# An antibody Fv at the surface of a STAS protein

The target is the sulfate transporter/antisigma-factor antagonist STAS from Bacillota.

Target sequence: MVNRVVPTIKLYDYLIVPIQIELDDTTVEAMQEQILNEIDEKRIKGLIIDVSMVEIIDSYISYTLTETAAMAKMMGCNTVICGIQPTVALTLAQNGG

Starting Fv, with heavy (H:) and light (L:) chains each numbered sequentially: VH: QVQLQQWGAGLLKPSETLSLTCAVYGVSYGIYVEYWIRQPPGKGLEWIGEIFYSGSTNYNPSLKSRVTISVDTSKNQFSLKLSSVTAADTAVYYCARSPDGYDLLSLGAFSIWGQGTMVTVSS VL: DIQMTQSPSSLSASVGDRVTITCRASQSVSLLVNWYQQKPGKAPKLLIYAADDLQSGVPSRFSGSGSGTDFTLTISSLQPEDFATYYCQQVRRGPLTFGQGTKLEIK

Predicted structure:
Amino acid sequence: MVNRVVPTIKLYDYLIVPIQIELDDTTVEAMQEQILNEIDEKRIKGLIIDVSMVEIIDSYISYTLTETAAMAKMMGCNTVICGIQPTVALTLAQNGG
Amino acid sequence: QVQLQQWGAGLLKPSETLSLTCAVYGVSYGIYVEYWIRQPPGKGLEWIGEIFYSGSTNYNPSLKSRVTISVDTSKNQFSLKLSSVTAADTAVYYCARSPDGYDLLSLGAFSIWGQGTMVTVSS
Amino acid sequence: DIQMTQSPSSLSASVGDRVTITCRASQSVSLLVNWYQQKPGKAPKLLIYAADDLQSGVPSRFSGSGSGTDFTLTISSLQPEDFATYYCQQVRRGPLTFGQGTKLEIK
């Protein structure tokens, strides 16, 4: 059993992962291992990664999350990211119009 | 859908700084990444670097010492500066962007492209 | 750096032919390969992402397959507008590298 880094919620065949801490290179890799094990163990078909509490996703974290989504897809599990912070949405609304 | 339009000076002398700007039109949502790519005449494509909506950047190691990618959020623009140019930097330069949304697998996909800017470096 | 090697470098085919272009990564890139079409004087156009996901608006005659190191783009029945140069790209790790291209010409 890998160490649990993040809370997870199973809802039917979905796994919801609310990120409640700021991710760094070490924690994002540990989270990847945890999530992939849970997908396999619990026969998960959908992964939802909620980043609403995370202020910054840097390139390393983004590449690691993308790799996690690719590996999940190979296990028959599709991934969605949600909870993008309102400051990003507000900036886009001002620029788009 | 989001659209890109790019501009900048297309003729440079050696040692000058290349400066290109890419304007983003339309409403964006979710996560996305913005890119610069170049293509020497008759040659293949080379990734120059990227900037995330958060401001985080990555550069091609072959260019890292000379390249800066930045964003101006008030104008919805991102830009490329490449210093100390030589004839080897002659290429068509493209800005590009990933699709908007929530699909992590599409982040590296360059679905939206600027029209391209031919940059010639000559003495 | 991850190198992407395309095969063949060029290919002649007739309208209606089935065409296959391959791409090999120097190390595993999982499913993280994209395919692009480029016509002279134009920006590349995304066809396939994540090895086999068809981009919106791309005709269904285009398909992709593969994982790990070996990837394939297939055009099931070649149309006149498909004569172009095709590029694969890995997006697992920076620098995000492209294959050298495959020029598809009318026979």

The structures and binding effects that follow, however plausible, come from computation and not from measurement.

## The face of the target helix

In our computational screen, the first candidate, H:Tyr29→Ser/H:Phe52→Leu/H:Ser106→Ile, is predicted to leave binding about unchanged. In CDR-H2, H:Phe52 lies against target Ser59 and Ser62, whereas leucine meets Asp58 and Ser59. (Residues without a prefix are the target's.) H:Tyr29 only grazes Leu92, and neither its replacement nor either residue at H:106 makes a lasting contact. The pose shifts: H:Glu50 replaces H:Asn58 as a hydrogen-bond partner of Ser59, and the H:Leu104 backbone loses its bond to Thr66. Gains and losses seem to cancel, and the starting design remains the reference, the best design so far.

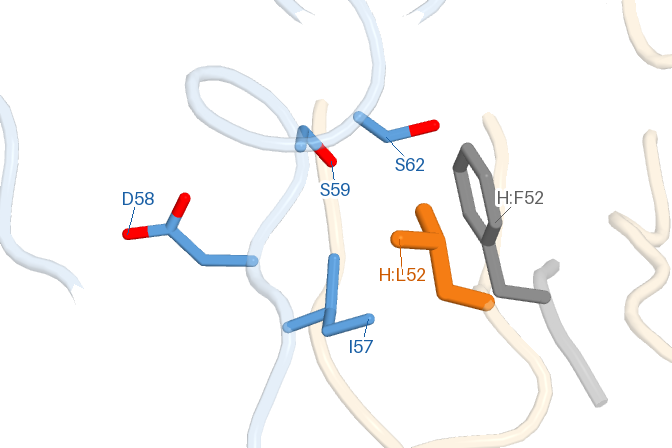
H:Phe52→Leu beside target Ile57, Asp58, Ser59 and Ser62, with the old side chain gray, the new one orange and the target's residues blue. Each close-up shows one of several predicted models, with close polar atoms joined by dashes; the text goes by what most predictions agree on, which may be fewer bonds.

Introduce H:Gly108→His and what you get is a large predicted improvement in binding. The CDR-H3 glycine has no side chain and no stable contact, while histidine rests against Tyr63 and Thr66, neighbors on one face of a target helix. Its ring is both flat and polar, which suits an aromatic residue next to a hydroxyl-bearing one, and it probably fills space that was unused. Although the pose adjusts and H:Tyr53 leaves Val88, this candidate becomes the reference.

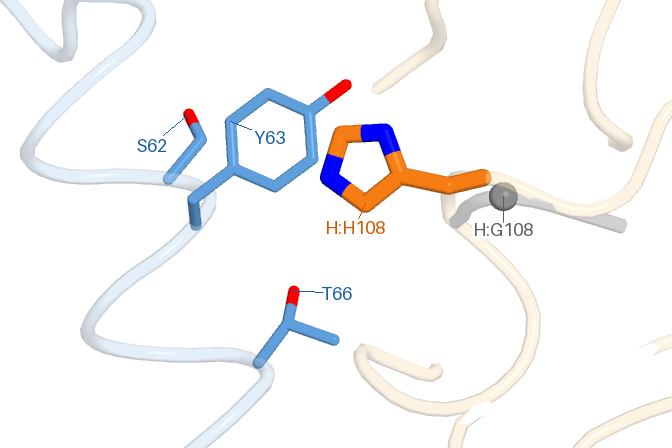
H:Gly108→His with target Ser62, Tyr63 and Thr66.

Our calculations indicate that L:Leu32→Tyr strongly disfavors complex formation. The CDR-L1 leucine sits against Thr66 and Ala70, small residues that let a partner come close to the helix. With tyrosine, no reliable pose emerges, so there are no new contacts to inspect. A long, rigid ring may simply not fit here. Leucine stays.

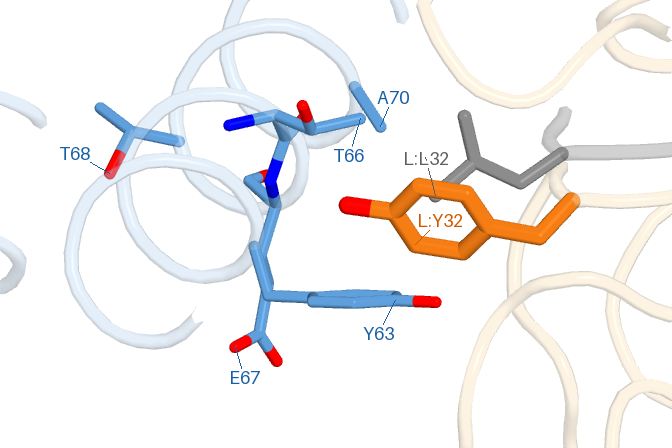
L:Leu32→Tyr with target Tyr63, Thr66, Glu67, Thr68 and Ala70.

## The CDR-H1 and CDR-H2 side

With H:Tyr29→Asp in place, the binder is predicted roughly to match the reference. The CDR-H1 tyrosine now just brushes Thr87, and aspartate finds no consistent partner. Exchanging a large aromatic for a small acid with so little effect suggests that this side chain lies at the margin of the site in the present pose. The reference is unchanged.

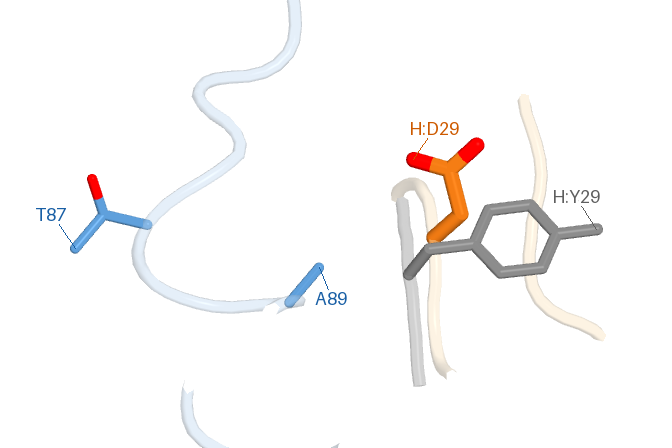
H:Tyr29→Asp with target Thr87 and Ala89.

If the binder undergoes H:Phe52→Asp, its complex is expected to form about as readily. The ring's contacts with Ser59 and Ser62 give way to a hydrogen bond from the Ser59 backbone. Near the start of a helix, backbone NH groups are often free to meet a carboxylate, so a polar bond may be compensating for the lost packing. The mutation is not carried forward.

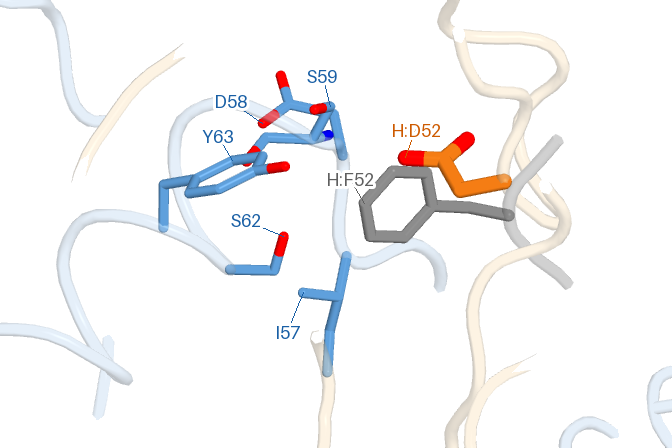
H:Phe52→Asp with target Ile57, Asp58, Ser59, Ser62 and Tyr63.

Should H:Asn58→Arg be adopted, the model has the target held far more weakly. The CDR-H2 asparagine hydrogen-bonds to Ser59. Arginine instead lies against Ile56, and the whole binder takes a different pose. A long, positively charged side chain may be incompatible with the original arrangement around Ser59, although the contacts do not reveal the exact obstacle. Asparagine remains in the reference.

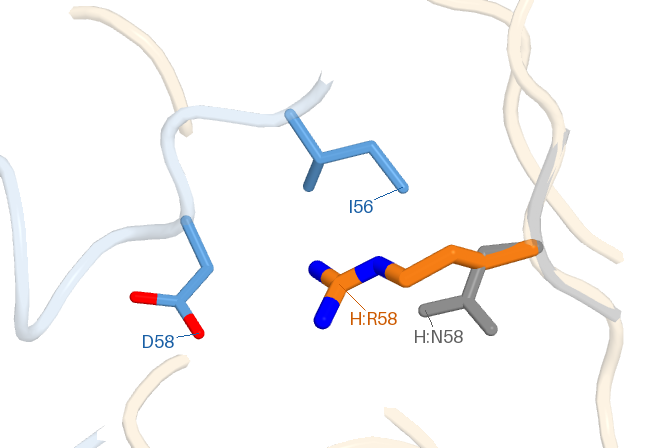
H:Asn58→Arg with target Ile56 and Asp58, the old binder superimposed on the new pose.

In our screen, H:Val27→Ile/H:Tyr29→Trp/L:Asp53→Ser is predicted to make little difference to binding. Neither residue at H:27 engages the target, and tryptophan lacks even the tyrosine's slight touch on Thr87. In CDR-L2, L:Asp53 gives up a salt bridge to Lys73, which serine only skims, and the pose shifts. That bridge appears dispensable in this combination, perhaps because L:Asp52 offers the same lysine another carboxylate. None of the three mutations is kept.

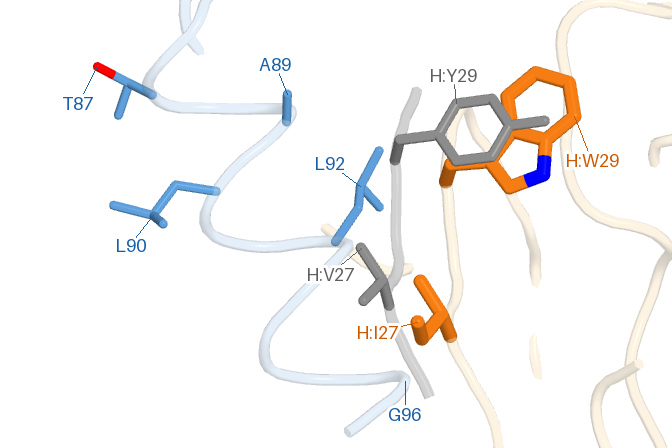
H:Val27→Ile/H:Tyr29→Trp with target Thr87, Ala89, Leu90, Leu92 and Gly96.

## The two flanks of the site

Introduce H:Asn58→Asp/L:Ser30→Ile/L:Leu31→Val and the computed result is an improvement in binding. L:Ser30 only grazes Ala70 and Met74, but isoleucine settles against Glu67, Ala70, Met71 and Met74. An alanine and two methionines make a nonpolar patch well suited to a branched hydrocarbon. Next door, L:31 moves from Lys73 and Met74 to Ala70 and Met74. H:Asp58 loses the asparagine's hydrogen bond and makes only glancing contact with Ser59 and Tyr63.

Elsewhere, L:Arg93 gains a salt bridge to Glu67, the L:Ala50 backbone bonds to Lys73, and H:Phe52 reaches Tyr63. Better coverage of the methionine patch is a plausible explanation, but no single mutation can be credited. All three enter the reference.

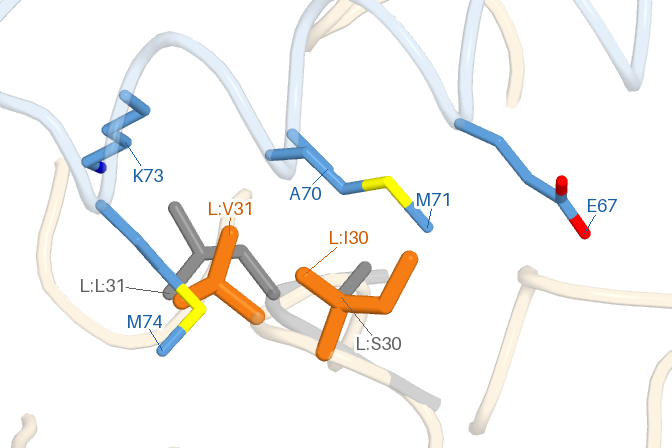
L:Ser30→Ile/L:Leu31→Val with target Glu67, Ala70, Met71, Lys73 and Met74.

Our calculations indicate that H:Gly30→Asp/H:Phe52→Leu/H:Ser54→Thr/H:Ser111→Gly favors complex formation. Where H:Gly30 scarcely reaches Ile84, aspartate lies against it and hydrogen-bonds to its backbone. H:Leu52 trades the ring's contacts with Ser59, Ser62 and Tyr63 for Ile57 and Asp58 in the preceding loop. H:Thr54 preserves the serine's bond to the Ile57 backbone and, with its extra methyl group, also packs against that residue. H:111 makes no stable contact in either form.

As the pose shifts, H:Tyr29 bonds to the Ile81 backbone, H:Ile31 meets Cys82, and H:Asp58 closes on Ser59. In exchange, H:Ser56 loses a bond to the Ser59 backbone, H:Tyr102 its packing against Ile81, and L:Leu32 its contact with Thr66. The gain may come from engaging the target's loops and strand more fully, though the mutations' shares cannot be separated. All four pass into the new reference.

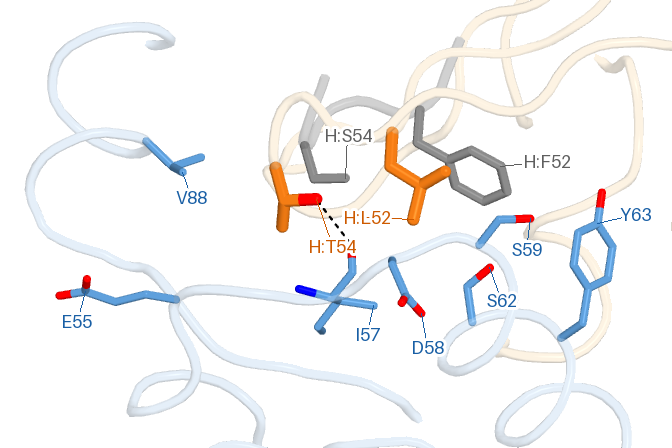
H:Phe52→Leu/H:Ser54→Thr with target Glu55, Ile57, Asp58, Ser59, Ser62, Tyr63 and Val88.

## The center of the interface

With H:Leu107→Pro in place, the binder is predicted to fall far short of the reference. The leucine touches Thr66, directly beside H:His108, and the proline variant yields no dependable pose. Proline removes a backbone NH and restricts the chain's geometry, so it may distort CDR-H3 as well as sacrificing a contact. Leucine is retained.

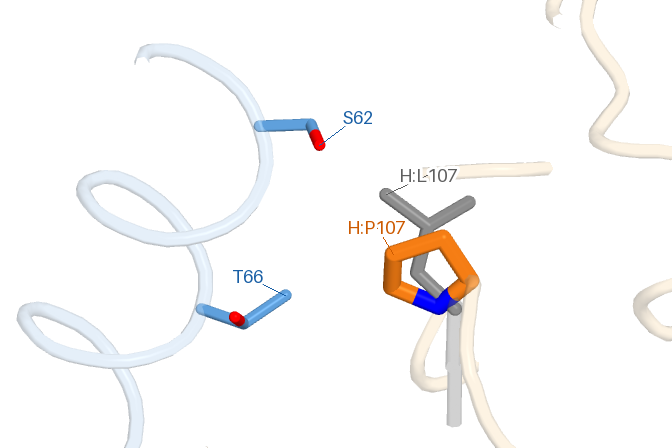
H:Leu107→Pro with target Ser62 and Thr66, the variant superimposed on the earlier design's pose.

If the binder undergoes H:Glu50→Lys, its modelled complex forms much less readily. The CDR-H2 glutamate hydrogen-bonds to both Ser59 and Tyr63 and lies against the tyrosine. Lysine holds no steady contact. The pose moves, H:Tyr29 loses its bond to Ile81, and H:Leu52 and H:Thr54 lose their packing on the Ile57–Asp58 loop. A carboxylate can accept hydrogen bonds from both hydroxyls, which lysine cannot, so the glutamate probably helps position the heavy chain. It stays.

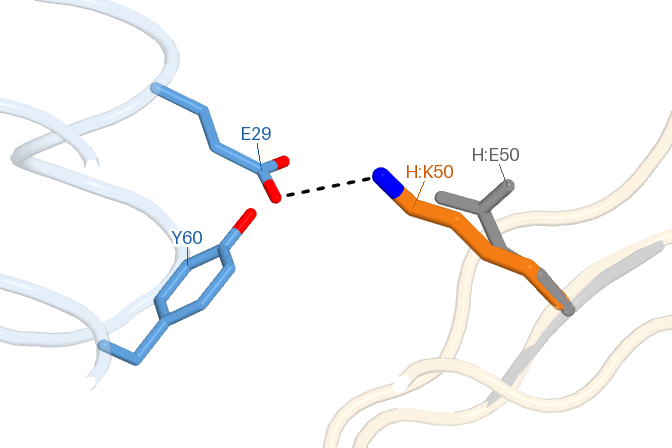
H:Glu50→Lys with target Glu29 and Tyr60, the old binder superimposed on the new pose.

Should H:Leu104→Tyr/H:Leu105→Ile/L:Val31→Pro be adopted, the target is expected to be held far more weakly. H:Leu104 lies between helix and strand, against Leu65, Thr66, Ala69, Thr79 and Ile81, and its backbone bonds to that of Thr79. Tyrosine loses Ala69 and Thr79, backbone bond included. H:Ile105 keeps the leucine's partners, Ala69, Ala70 and Lys73, and L:Pro31 keeps Ala70 and Met74. However, H:Leu107 leaves Thr66 and L:Ile30 leaves Met74. An oversized ring in the groove is a likely cause, but the other two mutations may contribute. The reference stands.

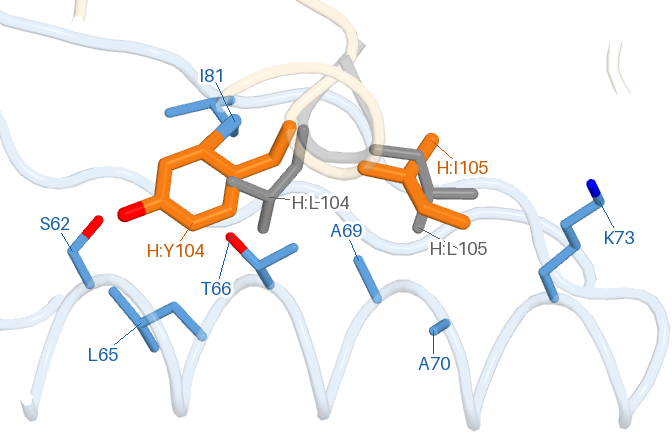
H:Leu104→Tyr/H:Leu105→Ile with target Ser62, Leu65, Thr66, Ala69, Ala70, Lys73 and Ile81.

## Around Ser59 and Glu67

In our computational screen, H:Tyr29→Trp/H:Leu52→Asn/H:Asp58→Tyr is predicted to leave binding much as it is. Tryptophan forfeits the bond to the Ile81 backbone and only brushes that residue. H:Asn52 replaces packing on Ile57 and Asp58 with a hydrogen bond to the Ile57 backbone. H:Tyr58 gives up the bond that aspartate now makes to Ser59, but lies against Ser59 and Tyr63.

Nearby, H:Tyr53 and H:Thr54 add contacts along Glu55–Ile57, while H:Ser56 leaves Asp58. This region seems able to exchange packing for hydrogen bonds and the reverse. Since tyrosine fits at H:58, bulk alone is unlikely to explain the earlier arginine result. The candidate is not taken forward.

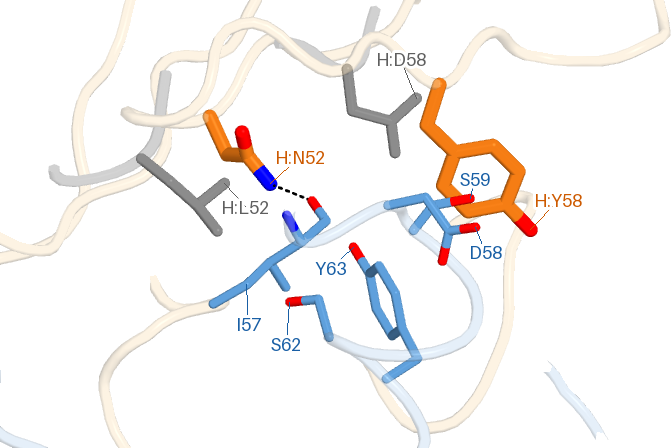
H:Leu52→Asn/H:Asp58→Tyr with target Ile57, Asp58, Ser59, Ser62 and Tyr63.

Introduce L:Arg92→Trp and what you get is a predicted decline in binding. The CDR-L3 arginine forms a salt bridge with Glu67. Tryptophan still hydrogen-bonds to the glutamate and rests against it, but brings no complementary charge, and L:Ile30 loses its own contact with Glu67. The lost charge, crowding by the indole, or both may be responsible. Arginine is kept.

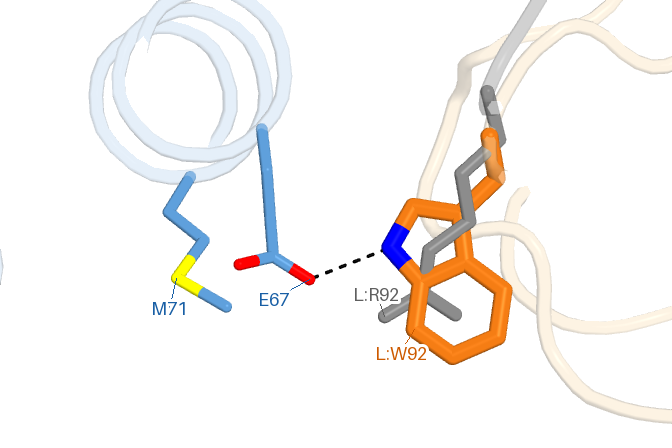
L:Arg92→Trp with target Glu67 and Met71.

Our calculations indicate that H:Val27→Phe/H:Ser56→Tyr/L:Arg92→Ser is roughly neutral toward complex formation. H:27 again stays clear of the target. H:Ser56 contacts only Asp58, whereas tyrosine spreads across Ile56, Ile57 and Asp58. L:Ser92 abandons the salt bridge and merely grazes Tyr63. The bridge is therefore not indispensable in the model: the added tyrosine packing may offset its loss, or a small residue may suit L:92 better than tryptophan does. The reference does not change.

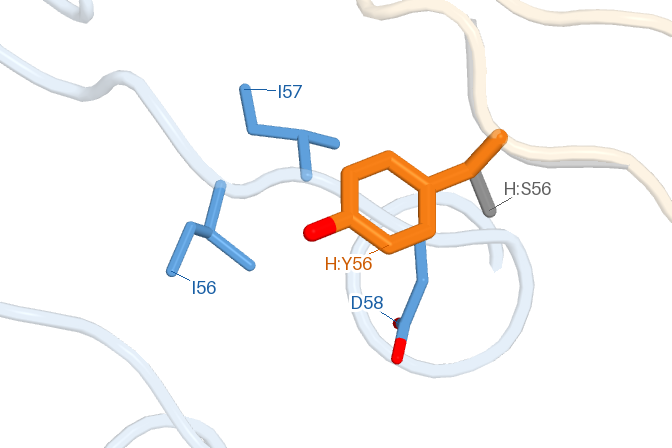
H:Ser56→Tyr with target Ile56, Ile57 and Asp58, the old binder superimposed on the new pose.

## The complete interface

The best design carries H:Gly30→Asp/H:Phe52→Leu/H:Ser54→Thr/H:Asn58→Asp/H:Gly108→His/H:Ser111→Gly and L:Ser30→Ile/L:Leu31→Val. It is predicted to bind far better than the starting Fv, with a confidently modelled interface.

Its sequence: VH: QVQLQQWGAGLLKPSETLSLTCAVYGVSYDIYVEYWIRQPPGKGLEWIGEILYTGSTDYNPSLKSRVTISVDTSKNQFSLKLSSVTAADTAVYYCARSPDGYDLLSLHAFGIWGQGTMVTVSS VL: DIQMTQSPSSLSASVGDRVTITCRASQSVIVLVNWYQQKPGKAPKLLIYAADDLQSGVPSRFSGSGSGTDFTLTISSLQPEDFATYYCQQVRRGPLTFGQGTKLEIK

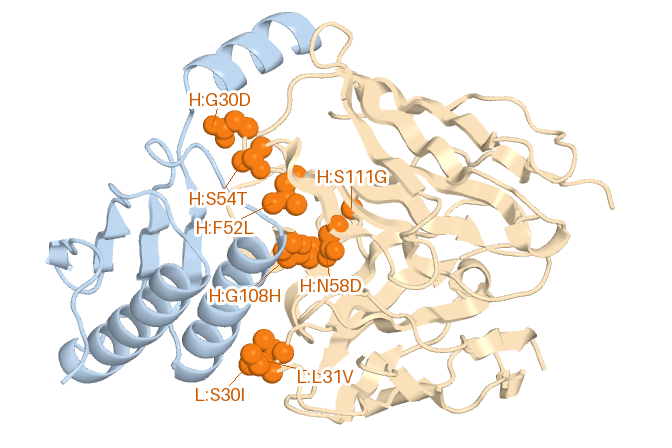
The whole final complex, with the target pale blue, the binder pale orange and the side chains that differ from the start as orange spheres.

The predictions favor a binder that covers the Ser59–Met74 helix and reaches the adjacent strand. At the center, they favor histidine at H:108 against Tyr63 and Thr66, the one gain traced to a single mutation, and a hydrogen-bond acceptor at H:50 for Ser59 and Tyr63. Aliphatic side chains suit the nonpolar surfaces: leucine at H:104 between helix and strand, leucines at H:105, H:107 and L:32 along the helix, and branched residues at L:30 and L:31 over the methionine patch.

Around this core, the favored design bonds to the target backbone at Ile57, Thr79, Ile81 and Ile84, and pairs arginines with Glu67 and aspartates with Lys73, although single salt bridges can be lost in some combinations. H:27, H:29 and H:52 accept varied side chains. The predictions argue against positive charge at H:50 or H:58, proline at H:107, and large aromatics at L:32, L:92 and, less certainly, H:104.